Side-chain changes in a minibinder for a butterfly thiosulfate sulfurtransferase

The site on mitochondrial thiosulfate sulfurtransferase from Papilionidae mixes hydrophobic side chains with hydroxyls, amides and exposed backbone. A binder must cover this surface while replacing the hydrogen bonds that its polar groups would otherwise make with water. All structures here were modelled, and every binding outcome is a prediction drawn from them rather than a measurement.

Target sequence: MSLRFFTRMILPNTINKLQMLNISAYNLNKTLPSLRTSSLNLPINTNQSRRLYSEDAKLQEMIVDCEYVKNATSNKNILIVDVREPDEVKEHGKIPNSINIPLGNVTTALNSLSEKEFEQMYGQKKPSEDNEIIFYCMIGKRSGMAQQNALSVGYKNAKNYVGSWTDWTSKIQ

Starting minibinder, 63 residues: PSPEELEEIVKQEINKVILPMMRAVAEAKKAYIKKYGDKNKKVMKLFAAAIKGLDELQLKVGQ

Backbone model:
């Protein structure tokens, strides 16, 4: 199935946005000004370099520590998501009241599952885009990717527990 | 450059565009639903397939 067929079956406005999926990285700076184009170019020479730095600083402010997560385990308005593979959860244990969504399924779960499907699969209500979500994994790398994926599909309050399970077990008895 | 070095360069270049593509698909889905609703299962499956494909690609290039 060619991209042109797919483009013609979708909304006119959607067609313009989806045509970008076929654009090589070489052309992204020319067609998608809302993209993080400074990550594709030398960032030092423009106001976009200053904006990228500011956005990275905001992302760092959405990093949480063990004490924050400990308090979040009793807050029904905060969803705690373990992005490890199921075998890791079985082997090591989990943070109380967390749900397990392996990293490769996070974006699908948040963007593609209905509220009913999400609750059936994971046992908790699907978060709205304004709800707080805390991601964790073993050491914080996978959960950083999950946080960025959640932000990209509209979840404004996605946070990363850096240190993750390793930090949790060292501090929580 | 070695074949392994070339592979890593390609993975990094692909990885730079994955999050923008996820955002574009999510925004396109929102615009579609606002105008036409979410009752067309074939269209919803197209959006879901795009997201799933981007998830799978992200794992391959980012680890």
């Amino acid at each position: 199935m060619s991209l042109r067929f797919f483009t013609r079956m979708i909304l006119p406005n959607t067609i313009n946005k989806l045509q970008m999926l076929n654009i090589s990285a070489y052309n992204l700076n020319k067609t998608l000004p809302s993209l993080r184009t400074s990550s594709l170019n030398l960032p030092i020479n423009t106001n976009q370099s200053r904006r990228l730095y500011s956005e990275d600083a905001k992302l760092q402010e959405m990093i949480v520590d063990c004490e924050y997560v400990k308090n979040a385990t009793s807050n029904k308005n905060i969803l705690i998501v373990d992005v490890r593979e199921p075998d890791e959860v079985k082997e090591h244990g989990k943070i109380p009241n967390s749900i397990n969504i392996p990293l490769g399924n996070v974006t699908t779960a948040l963007n593609s599952l209905s509220e009913k499907e999400f609750e059936q699969m994971y046992g908790q209500k699907k978060p709205s885009e304004d709800n707080e979500i805390i991601f964790y994994c073993m050491i914080g790398k996978r959960s950083g990717m999950a946080q960025q994926n959640a932000l990209s599909v509209g979840y404004k309050n996605a946070k990363n527990y850096v240190g993750s399970w390793t930090d949790w077990t060292s501090k929580i008895q | 450059p070695s074949p392994e070095e070339l592979e890593e360069i390609v993975k990094q270049e692909i990885n730079k565009v994955i999050l923008p593509m996820m955002r574009a698909v999510a925004e396109a889905k929102k615009a579609y639903i606002k105008k036409y609703g979410d009752k067309n299962k074939k269209v919803m499956k197209l959006f879901a397939a795009a997201i799933k494909g981007l998830d799978e690609l992200q794992l391959k290039v980012g680890q």

On the binder's first helix, L19, M22 and A26 lay against the target's Q148, N149, T107 and V153, while K29 and K30 made polar contacts. From the second helix, I51, D55, Q58 and L59 met the target between L103 and N111 and at M145 and N149.

The first trial combined E13N and A48L, which seemed to hurt predicted binding. Position 13 had no persistent contact either way. A48 had grazed target S112, whereas leucine leaned on T108, and the binder's L19, M22 and I51 each lost a contact. The larger side chain may have displaced the helices, but neither mutation was tested alone.

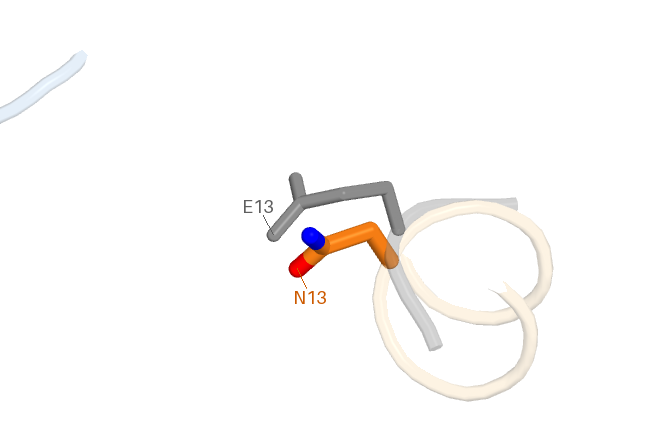
E13N, with the old binder overlaid on the new pose and no target residue near enough to draw; close-ups show old side chains in gray, new ones in orange and target residues in blue. Dashes in these pictures mark polar contacts in a single prediction; the discussion ignores those that don't recur across predictions.

M22F was compared with the starting design, and its predicted binding was better. Like methionine, phenylalanine rested against target T107 and N149, but its broad, rigid ring may have filled the space more fully. As the pose shifted, binder N15 gained a hydrogen bond to target Q148, while binder L59 left L103 and G104. This became the best design so far.

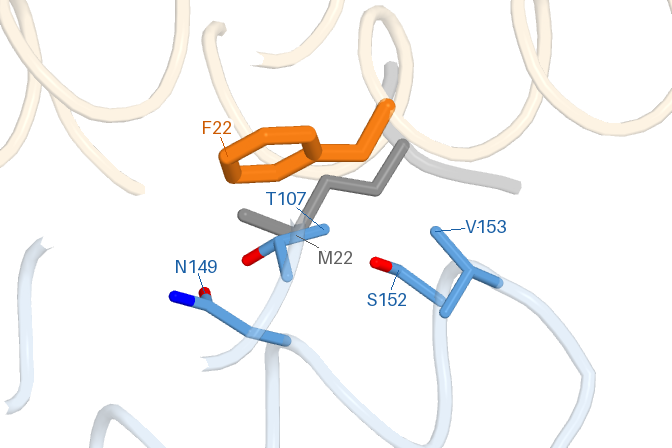
M22F beside target T107, N149, S152 and V153, with the old binder overlaid on the new pose.

The K29R variant was predicted to bind about as strongly and was not kept. Arginine preserved lysine's hydrogen bond to the backbone of target N111, suggesting that either long, positive donor could serve.

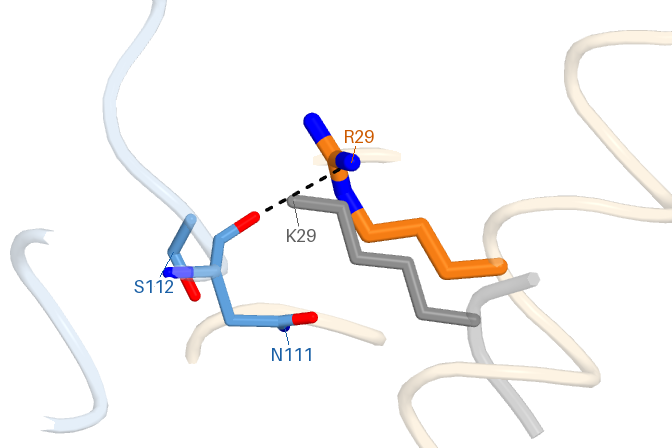
K29R near target N111 and S112.

A48P reduced predicted binding. Proline pressed more closely on target S112 than alanine had, but it lacks a backbone NH and may have distorted the second helix.

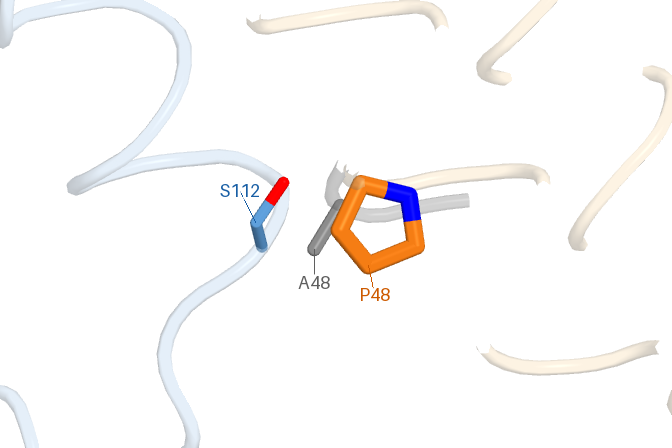
A48P near target S112.

Q58M appeared to hurt predicted binding severely. Methionine kept the contact with target M145 and added L103, but could not reproduce glutamine's hydrogen bond to N149. Binder N15 also lost its bond to target Q148. Extra hydrophobic contact apparently could not replace a polar partner for the amide.

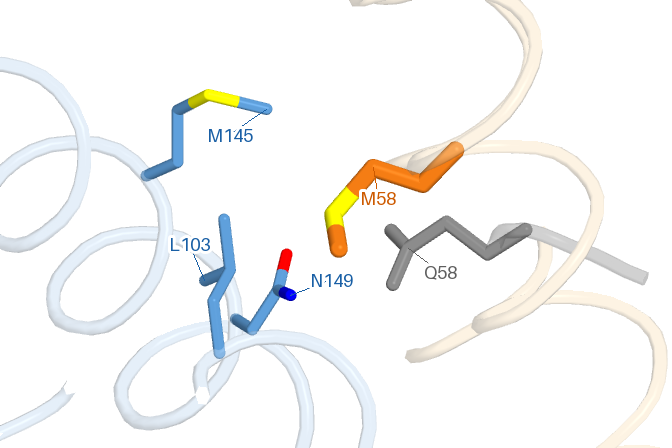
Q58M among target L103, M145 and N149.

Against the best design so far, I14E was predicted to bind worse. Neither side chain at this first-helix position held a persistent target contact, although binder D55 slipped away from target G104. The contacts offered no clear explanation.

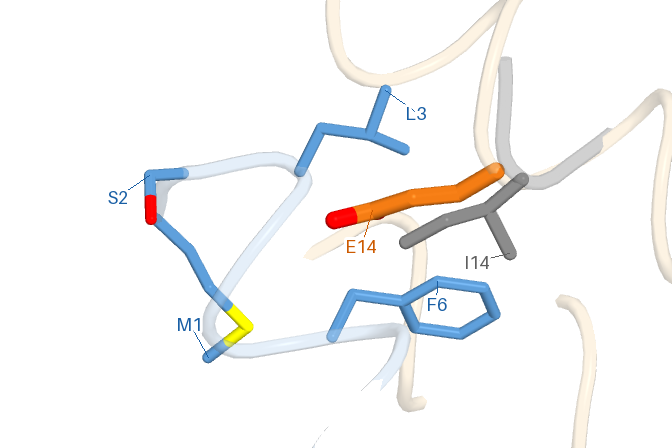
I14E with target M1, S2, L3 and F6, the old binder overlaid on the new pose.

The A48G variant was expected to bind less strongly. Glycine skimmed target S112 as alanine had. Binder I9 gained a contact with target L28, and the N15 hydrogen bond disappeared. Glycine's flexibility may have loosened the helix, so the three variants at position 48 together suggested a preference for a small, helix-forming residue.

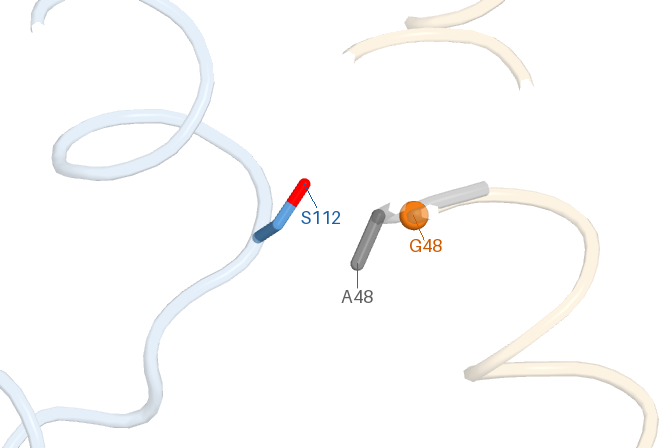
A48G near target S112.

F22V cut predicted binding sharply. Valine touched target S152 but no longer reached T107 or N149, and the binder's N15 and D55 each lost a contact. A short, branched side chain probably could not span the gap that the ring had filled.

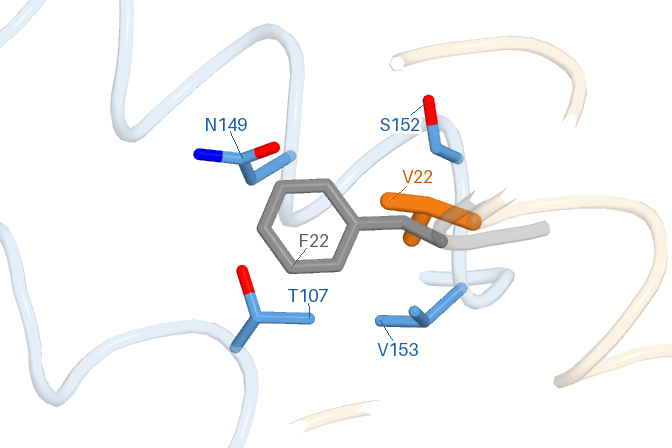
F22V with target T107, N149, S152 and V153.

K29L seemed highly damaging to predicted binding, and the variant could not be placed reliably on the target. Leucine cannot donate the side-chain hydrogen bond that lysine and arginine both made to target N111, a plausible cause of the loss.

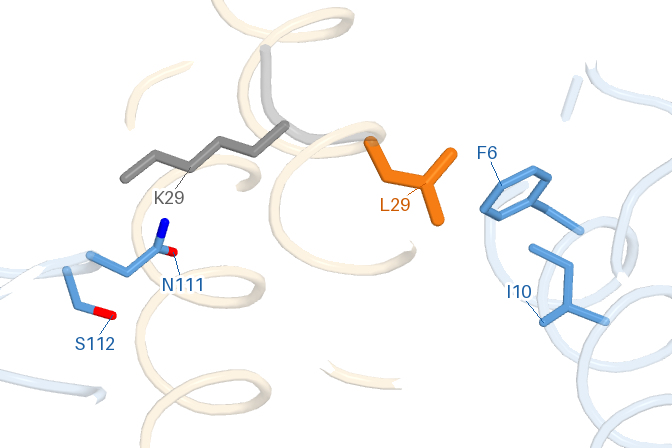
K29L with target F6, I10, N111 and S112, the variant overlaid on the earlier design's pose.

When F22L was assessed, its predicted binding was worse. Leucine still reached target T107 and N149, but binder N15 lost its hydrogen bond and binder I51 left target T108. Since methionine had also reached both residues and trailed phenylalanine, the ring's size and shape probably mattered beyond reach alone.

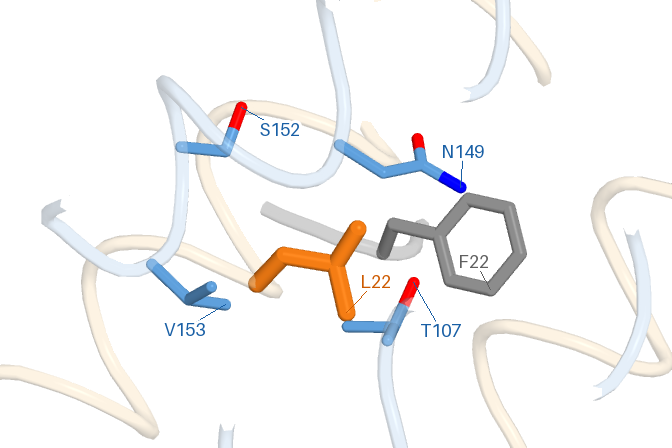
F22L with target T107, N149, S152 and V153.

The variant carrying P1L and D55E was predicted to bind more strongly. Position 1 made no persistent contact before or after. Aspartate had hydrogen-bonded to target T107 and T108, including the T108 backbone. Glutamate, one carbon longer, retained these bonds, added others to the V106 and T107 backbone, and lay along G104, N105 and T107. Backbone NH groups at the start of a helix generally welcome a carboxylate, which could explain the gain, although D55E was not tested alone. Binder L59 also returned to target L103 and G104, and L19 reached S152, while the N15 bond was lost. Both mutations were carried forward.

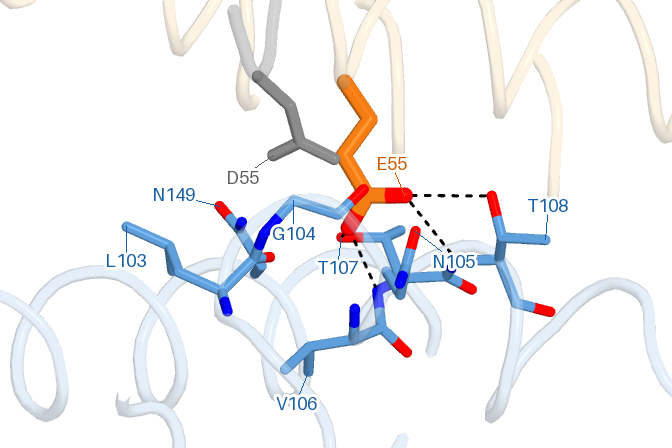
D55E with target L103 through T108 and N149.

E55K lowered predicted binding drastically and left no dependable pose. It put a positively charged donor where glutamate had accepted hydrogen bonds from target V106, T107 and T108, probably a poor match for their backbone NH groups.

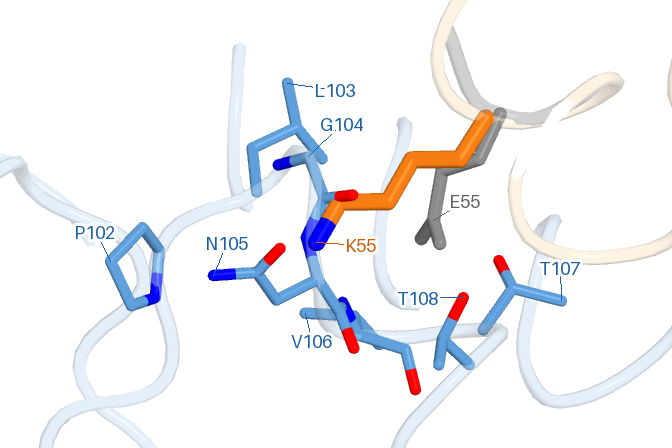
E55K with target P102 through T108, the variant overlaid on the earlier design's pose.

P20R appeared to help predicted binding and entered the best design so far. Neither residue made a persistent target contact, so the contacts did not explain the gain. Removing a proline may have regularized the first helix between the binder's L19 and F22.

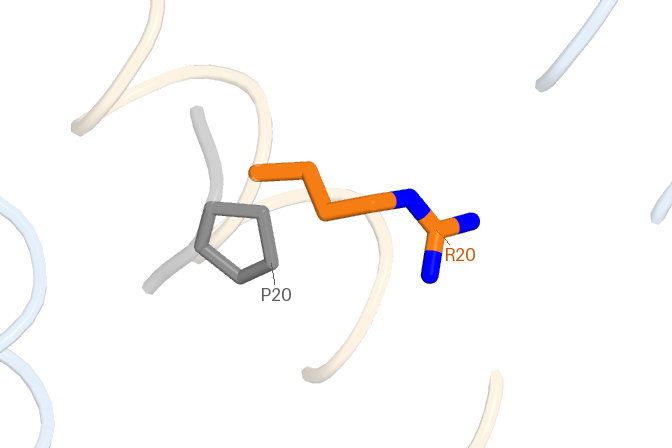
P20R, with the old binder overlaid on the new pose and no target residue near enough to draw.

F22Y was judged equivalent in predicted binding, and phenylalanine stayed. Tyrosine kept the contacts with target T107 and N149, reached V153 and hydrogen-bonded to T107. The cost of stripping water from its hydroxyl may have offset the new bond.

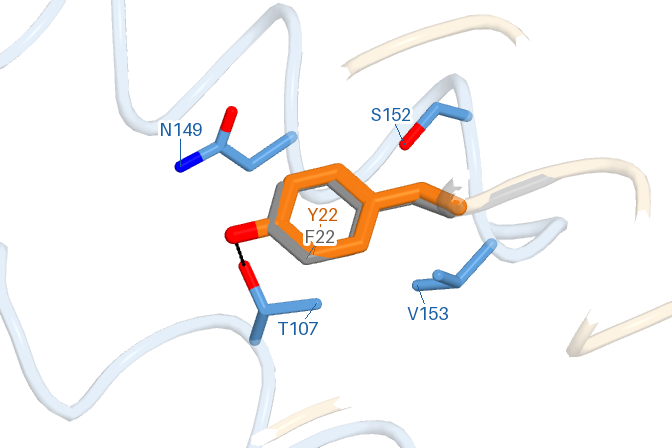
F22Y with target T107, N149, S152 and V153, the old binder overlaid on the new pose.

The L1M variant was expected to bind about as strongly and was not adopted. Neither residue at this end of the binder engaged the target consistently.

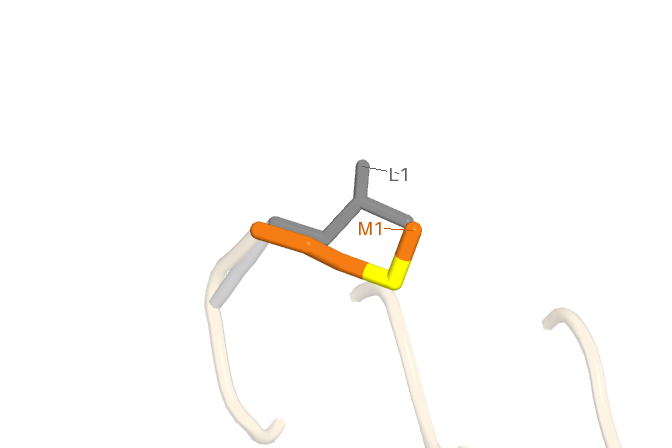
L1M, with the old binder overlaid on the new pose and no target residue near enough to draw.

Together, E13T and L19V left predicted binding essentially unchanged, and neither was kept. Position 13 again made no persistent contact. Valine only brushed target Q148, N149 and S152, where leucine had fitted closely. Position 19 may therefore tolerate a smaller residue, unless E13T masked a loss.

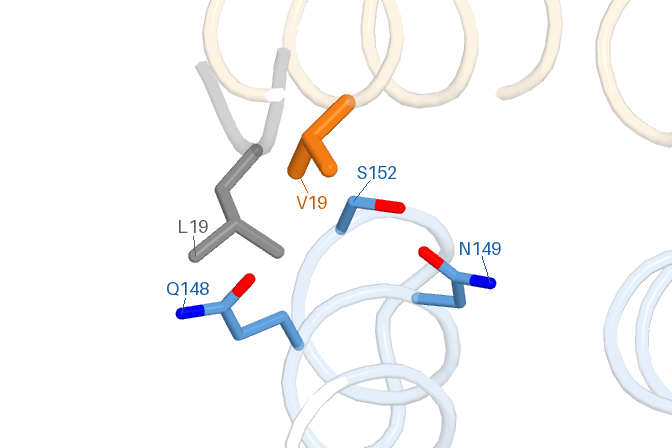
L19V near target Q148, N149 and S152.

Pairing A50V with E55L seemed very harmful to predicted binding. Position 50 had no persistent contact in either form. Leucine at 55 touched target L103 and G104 but lost all of glutamate's hydrogen bonds. A new salt bridge from binder K16 to target D56 and a restored N15 bond did not compensate. Loss of the carboxylate was the likelier cause, in line with E55K, though A50V may have contributed.

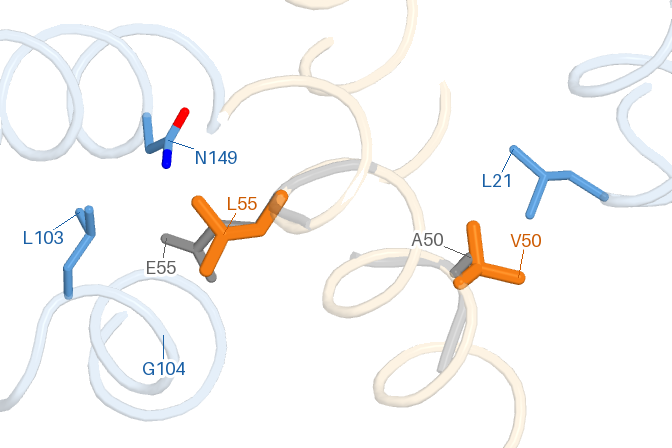
E55L and A50V with target L21, L103, G104 and N149, the old binder overlaid on the new pose.

The best design overall carried P1L, P20R, M22F and D55E. It had a confidently modelled interface and was predicted to bind far better than the starting design.

Final sequence: LSPEELEEIVKQEINKVILRMFRAVAEAKKAYIKKYGDKNKKVMKLFAAAIKGLEELQLKVGQ

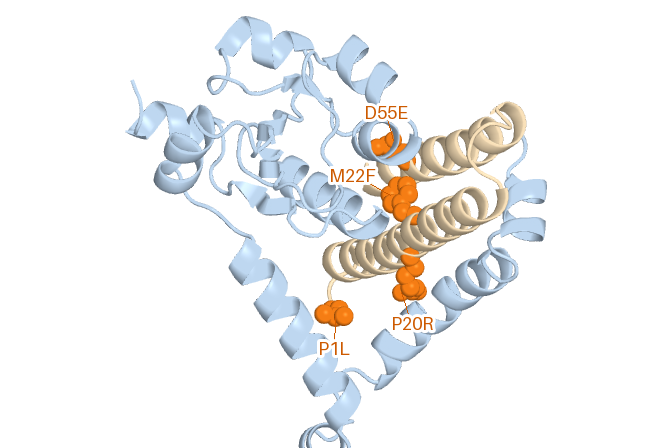
The final complex, with the target in pale blue, the binder in pale orange and side chains that differ from the start as orange spheres.

For this target, the predictions favored a glutamate at binder position 55 to accept hydrogen bonds from target V106 through T108, and an aromatic ring at 22, phenylalanine or tyrosine, against target T107 and N149. They also favored glutamine at 58 to pair with target N149, and lysine or arginine at 29 for the target's N111 backbone. The binder's L19, A26, I51 and L59 supplied the surrounding hydrophobic contact, and its K30 formed a salt bridge with target E129, though of these only L19 was varied. Alanine was preferred at 48, isoleucine over glutamate at 14, and arginine over proline at 20. The predictions argued against smaller aliphatic residues at 22, proline or glycine at 48, a positive charge at 55, and hydrophobic replacements for the hydrogen-bonding side chains at 29, 55 and 58.